The binder covered a mostly helical surface of its target, a stress-response A/B barrel domain-containing protein from Chaetothyriales. This surface was rich in charged and polar side chains, and it also took in parts of the neighbouring strands and loops.

Target sequence: MAPKYIKRVTLFKIPNEEDIDAVLAQYDILRKTAQKDGASYIVANEARRIENAAEERSQGYTLISITTFNSKEDYNYYDKQCSAHAKLRDFAATRRTGVAVLQLESDLGVGP

The starting design was a 78-residue minibinder that met the target with its second and third helices and its C-terminal loop.

Starting sequence: QNFEDMTLKELLAYANELLDRLREALDNGDDEAALAISQEYAYAKMALMIMGIDPADQKELERRAEIVYDVFVDRFPG

The two are predicted to dock like this:
Amino acid sequence: MAPKYIKRVTLFKIPNEEDIDAVLAQYDILRKTAQKDGASYIVANEARRIENAAEERSQGYTLISITTFNSKEDYNYYDKQCSAHAKLRDFAATRRTGVAVLQLESDLGVGP
Amino acid sequence: QNFEDMTLKELLAYANELLDRLREALDNGDDEAALAISQEYAYAKMALMIMGIDPADQKELERRAEIVYDVFVDRFPG
Repeated sequence: MAPKYIKRVTLFKIPNEEDIDAVLAQYDILRKTAQKDGASYIVANEARRIENAAEERSQGYTLISITTFNSKEDYNYYDKQCSAHAKLRDFAATRRTGVAVLQLESDLGVGP
Repeated sequence: QNFEDMTLKELLAYANELLDRLREALDNGDDEAALAISQEYAYAKMALMIMGIDPADQKELERRAEIVYDVFVDRFPG
């Protein structure tokens, strides 16, 4: 059975507390402004501080973003075309010291 | 760059120029320029969408952008 959703998990190492807040604010803007062909296409995005960032096992990651799409086409649009995402990605690039971007297929929906 | 004084045609040409310059910066390993140009391209494209870019022009711009951004996102993930 083909999965219903594509999810993107983005982890940032952002050591500066004010920069974490600034990037979280960029995710607020992303959620409000991201469009594909004039319409919203991101099923859901949740961006949060990593609560256990002080622990060694979190490996220095301080911010997590989980973004859900209806299709690989929408994921690829987000990755390479979406101006709202590009602004966030480029804003974060000068403030992070590490990044991981993970793509997965999921048959699980999103919370509220 | 001041988009208020540009026609749709001029802004489209500018966005395509930015993609050419972005590819050149990536080819040269000029990370600082690549990030700055990518930011400018994102603003130019948003302005084009607001001004009402023709769908055929949008598809062609996006096709060109995908070639460049295939390289860009490997260098600057997020």

All structures and outcomes were computed rather than measured, with each change judged from a model's prediction of the interface. Every design was made from, and compared with, the best one so far, called the reference.

## Design 1: A65->S

With A65->S, in the binder's third helix, predicted affinity fell. Alanine had only grazed target Q81, whereas serine formed a hydrogen bond to it. The new bond may not have repaid the cost of taking a hydroxyl out of water. The starting design remained the reference.

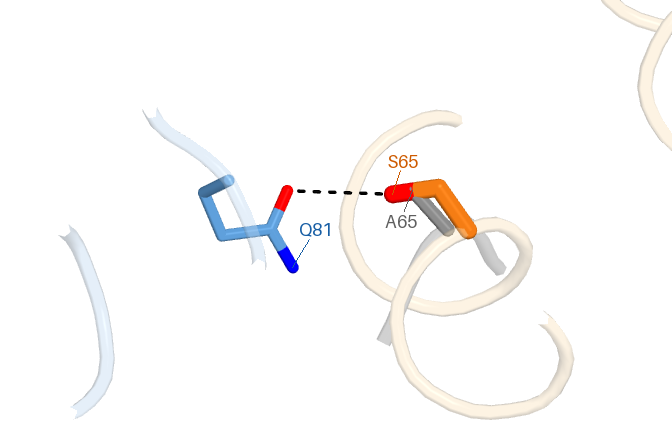
A65->S beside target Q81, with the old side chain in gray, the new one in orange and the target in blue. Dashes in these pictures mark polar contacts in a single prediction; a bond that most other predictions lack is treated as absent in the text.

## Design 2: A42->I

A42->I, in the second helix, was predicted to bind worse and was dropped. Alanine had rested against target S83 and made a backbone hydrogen bond to it. Isoleucine spread across target S83, A86 and K87 without that bond, and binder Q58 lost its hydrogen bond to target D37. Broader contact alone did not make a better interface.

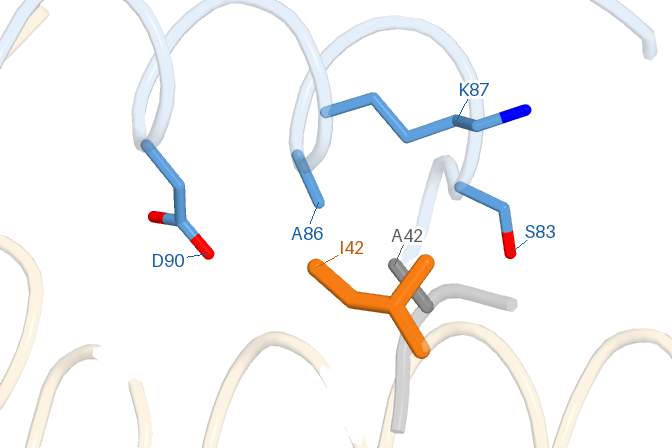
A42->I with target S83, A86, K87 and D90.

## Design 3: F72->Y/V73->I

Predicted binding was stronger with F72->Y/V73->I, both in the third helix. Tyrosine kept phenylalanine's contact with target R89 and also reached target D90, adding a hydrogen bond of the kind a phenolic hydroxyl readily gives a carboxylate. Binder position 73 shifted its packing from target D79 to K80.

Elsewhere, binder Q39 settled against target D90, and binder E66 gained packing and a salt bridge with target K80. Because the changes came together, neither could take sole credit. Both passed into the new reference.

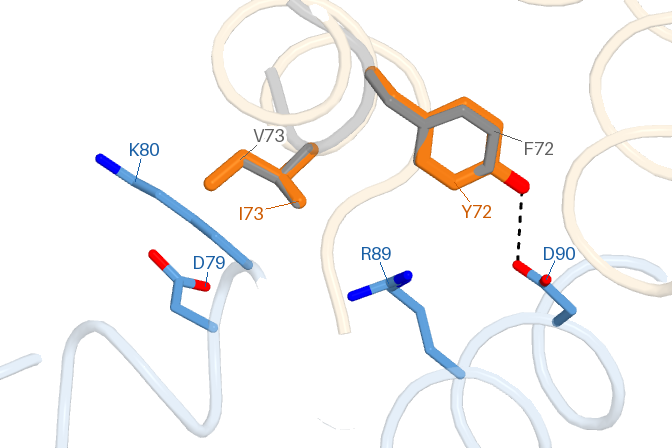
F72->Y/V73->I with target D79, K80, R89 and D90.

## Design 4: P77->I

P77->I, in the binder's terminal loop, made the design far less likely to bind, by the model. Proline had lain against target V99, with its backbone hydrogen-bonded to target R96. The variant could not be placed with confidence, so its contacts were unknown. Proline's rigid ring may have held the loop in shape, and the reference kept it.

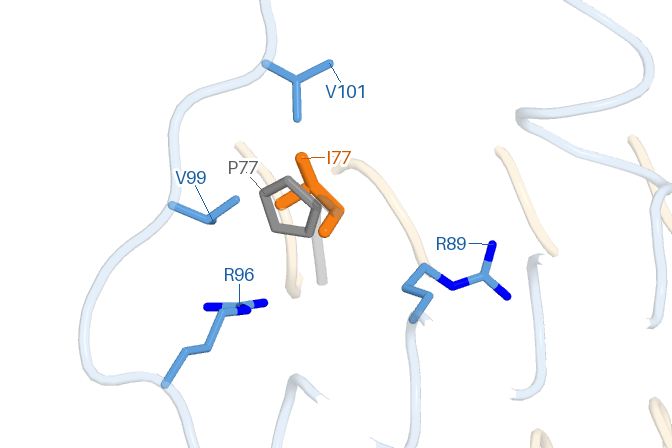
P77->I with target R89, R96, V99 and V101.

## Design 5: I73->H/P77->W

Predicted affinity fell sharply with I73->H/P77->W, and neither change was kept. In the reference, binder I73 had touched target K80, while binder P77 engaged target R96 and V99. No reliable arrangement emerged for the variant. Losing proline might have been enough, as design 4 suggested, but histidine's share could not be separated.

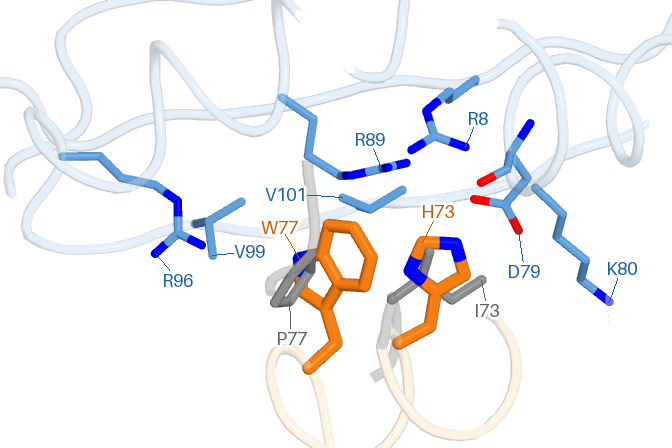
I73->H/P77->W laid onto the reference pose, with target R8, D79, K80, R89, R96, V99 and V101.

## Design 6: L35->M

L35->M, in the second helix, weakened predicted binding. Leucine had sat against target D90, while methionine only skimmed target D90, A93 and T94. The compact, branched side chain probably fitted more snugly than the longer, flexible one. Leucine stayed.

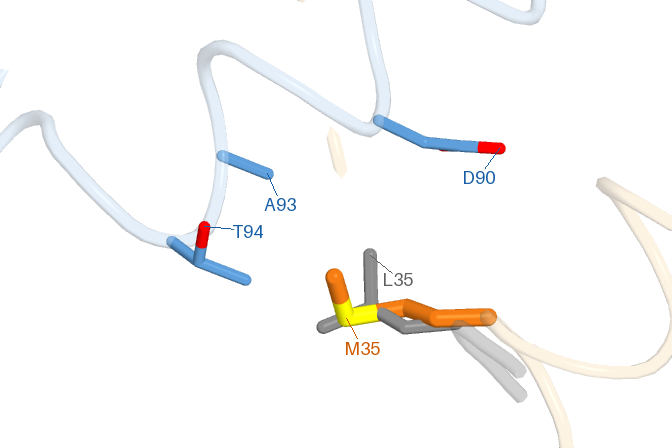
L35->M with target D90, A93 and T94.

## Design 7: A42->T

Predicted affinity rose with A42->T, which joined the reference. Threonine exchanged alanine's backbone hydrogen bond to target S83 for packing across target S83, A86 and K87, and the bond from binder Q58 to target D37 disappeared.

Isoleucine had shown the same pattern with the opposite outcome, so the contacts did not explain the gain. Smaller, more polar threonine perhaps suited this partly polar patch better, although the two were tried on different references.

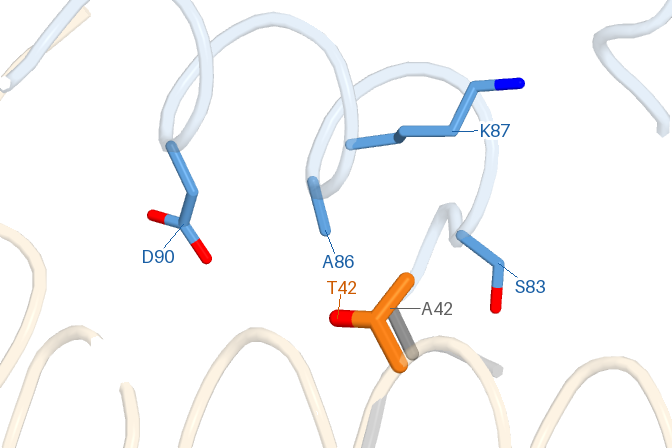
A42->T with target S83, A86, K87 and D90.

## Design 8: K45->R

The design carrying K45->R, in the second helix, was predicted to bind much worse and was set aside. Lysine had donated a hydrogen bond to the backbone of target Q81, but arginine merely brushed target Y77, Q81 and S83.

Binder Q58 regained its bond to target D37, yet binder Y43 came away from target K87, and binder G78 lost its backbone bond to target R8. Positive charge alone seemed insufficient, possibly because arginine's broad tip could not sit where lysine's did.

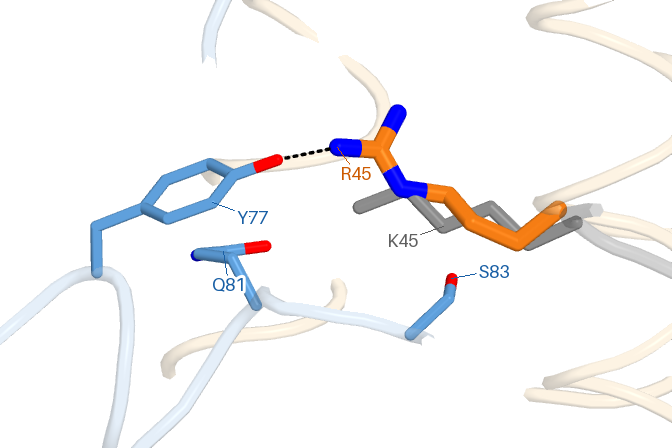
K45->R with target Y77, Q81 and S83.

## Design 9: Y72->K

Y72->K brought a large fall in predicted affinity. Tyrosine had lain against target R89 and hydrogen-bonded to target D90, whereas the lysine variant yielded no trustworthy complex. Lysine could in principle have paired with the aspartate, but it lacked a ring for packing and may have been repelled by the arginine. Tyrosine was retained.

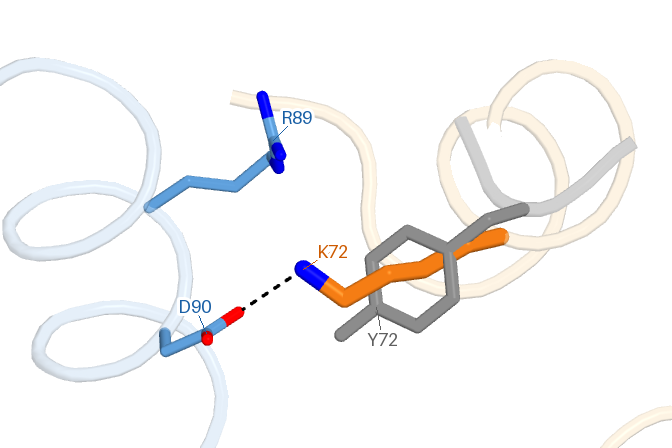
Y72->K with target R89 and D90.

## Design 10: I73->L

By the model, I73->L was less likely to bind, so isoleucine remained. Leucine leaned on target D79 and R89 instead of target K80. As the two side chains are isomers, shape probably mattered, with isoleucine's branching better placed to meet the hydrocarbon stem of that lysine.

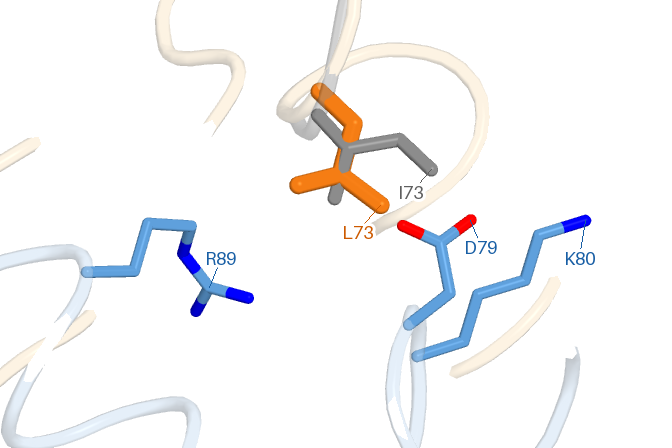
I73->L with target D79, K80 and R89.

## Design 11: Q39->R

Q39->R, in the second helix, left predicted binding about the same. Glutamine's packing against target D90 gave way to a glancing contact, with no salt bridge. Binder L35 and Y43 also lost their packing against target D90 and K87, respectively. The contacts did not explain why these losses cost so little. The reference was unchanged.

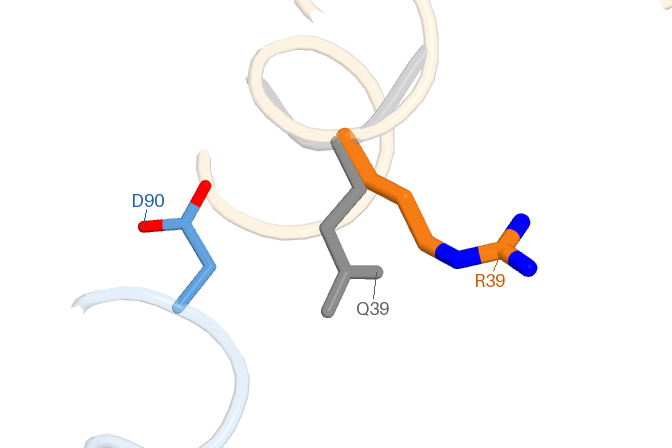
Q39->R with target D90.

## Design 12: Y72->D

Predicted binding was far weaker with Y72->D, which was discarded. The model could not settle on a placement for this binder. Aspartate was probably too short to replace tyrosine's contacts with target R89 and D90, and it would have brought negative charge near the latter.

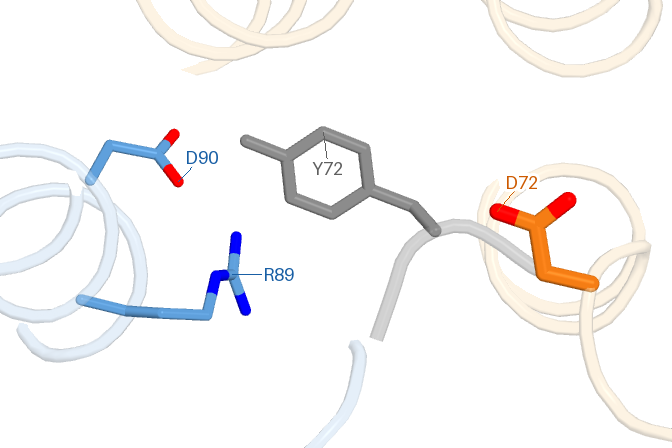
Y72->D laid onto the reference pose, with target R89 and D90.

## Design 13: P77->Y

With P77->Y, the binder was predicted to bind far worse. Its position was too uncertain to show what became of proline's contacts with target R96 and V99. Aliphatic and aromatic replacements had now fared alike, suggesting that the loop needed proline's rigidity or its small size. Proline stayed.

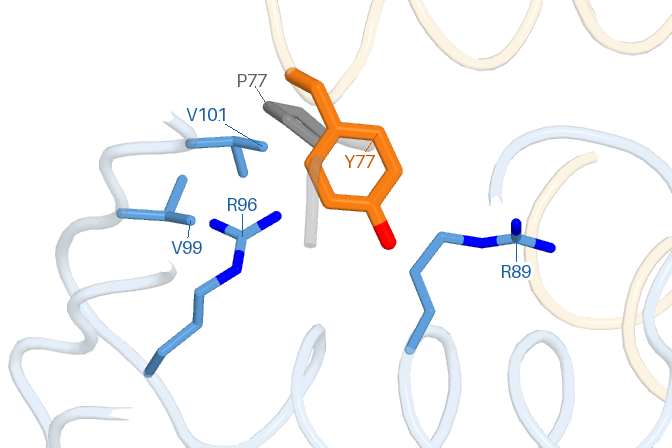
P77->Y laid onto the reference pose, with target R89, R96, V99 and V101.

## Design 14: T42->W/Y72->M

T42->W/Y72->M lowered predicted affinity steeply and was not carried forward. Tryptophan kept contact with target S83 and A86 and reached target Q81 and C82, but left target K87. Methionine scarcely met target R89 and D90, and tyrosine's hydrogen bond was gone.

Binder Q39 and Y43 also lost their packing, and binder K45 lost its bond to the backbone of target Q81. Crowding by tryptophan, removal of the tyrosine, or both could have been responsible.

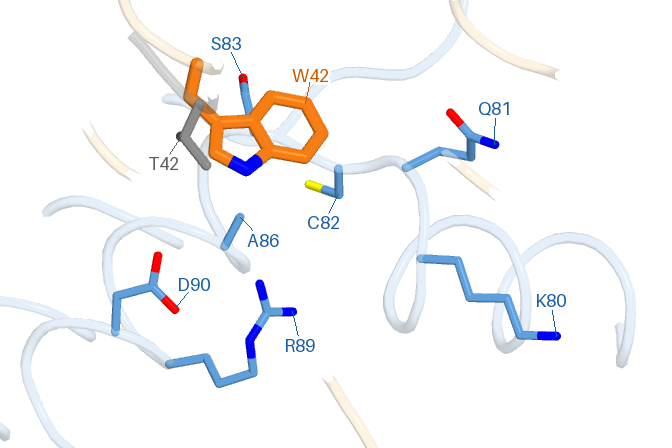
T42->W with target K80, Q81, C82, S83, A86, R89 and D90.

## Design 15: M46->E

M46->E, in the second helix, was predicted to bind better and became the reference. Like methionine, glutamate rested against target S83, but it also formed a salt bridge with target K87. The gain plausibly came from adding a complementary charge while preserving the packing.

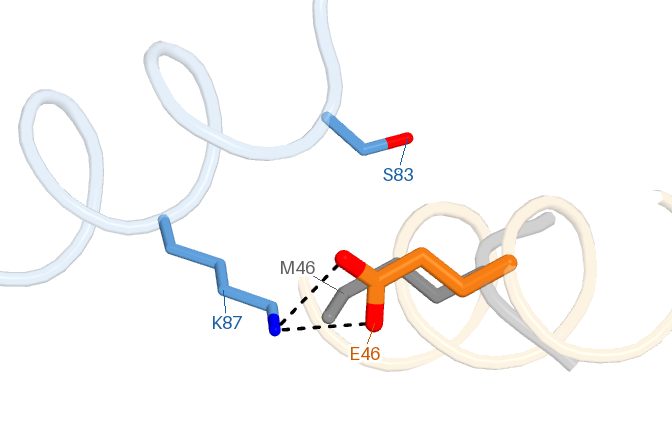
M46->E with target S83 and K87.

## Design 16: K45->E

After K45->E, the design was much less likely to bind, by the model, and lysine was kept. Lysine had hydrogen-bonded to the backbone and side chain of target Q81, whereas glutamate only grazed target S83. A carboxylate cannot donate a hydrogen bond to a carbonyl, which probably contributed.

Binder E62 also lost its hold on target Q81, and binder T42 left target A86. A new hydrogen bond from binder E46 to target S83 and packing of binder I73 against target R89 did not compensate.

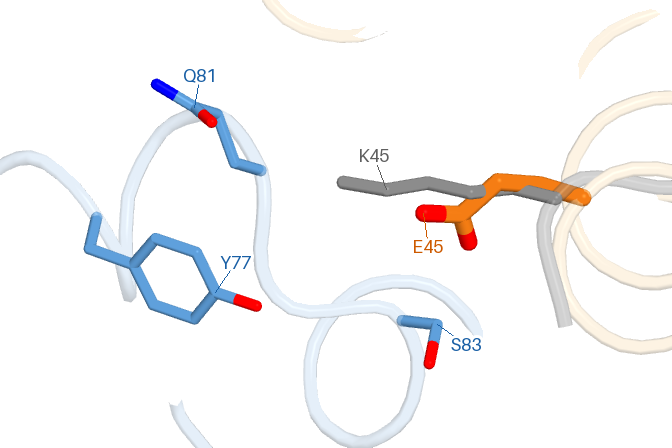
K45->E with target Y77, Q81 and S83.

## What the target favored

The best design overall was design 15, which carried A42->T/M46->E/F72->Y/V73->I. It was predicted to bind far better than the start, and its interface was modelled with confidence.

Final sequence: QNFEDMTLKELLAYANELLDRLREALDNGDDEAALAISQEYTYAKEALMIMGIDPADQKELERRAEIVYDVYIDRFPG

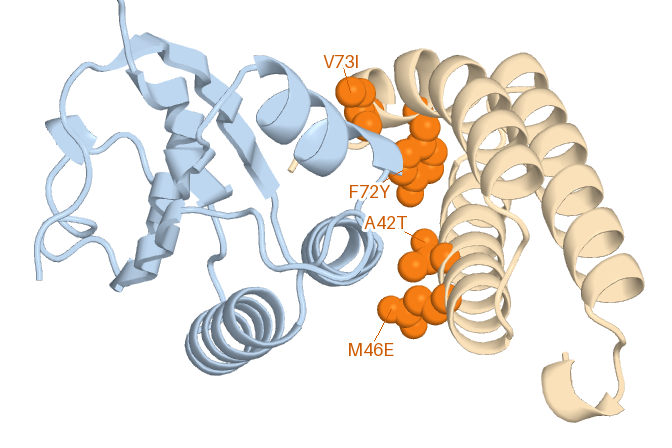
The final complex, with the target in pale blue, the binder in pale orange and the side chains that differ from the start as orange spheres.

On the binder's second helix, the predictions favored leucine at 35 against target D90 and a small, polar threonine at 42 against target S83, A86 and K87. They also favored lysine at 45 as a hydrogen-bond donor to target Q81, and glutamate at 46 opposite target K87.

On the third helix, they favored tyrosine at 72, offering a ring to target R89 and a hydroxyl to target D90, together with isoleucine at 73 against target K80. Binder E66, Y69 and D70 also surrounded that lysine, though they were never varied. In the terminal loop, proline was preferred at 77, beside target R96 and V99.

The predictions argued most strongly against bulky replacements for binder P77, charged replacements for binder Y72, and arginine or glutamate in place of binder K45. Even conservative swaps at binder positions 35, 65 and 73 lowered predicted affinity, so this surface appeared to ask for matching shape as well as matching chemistry.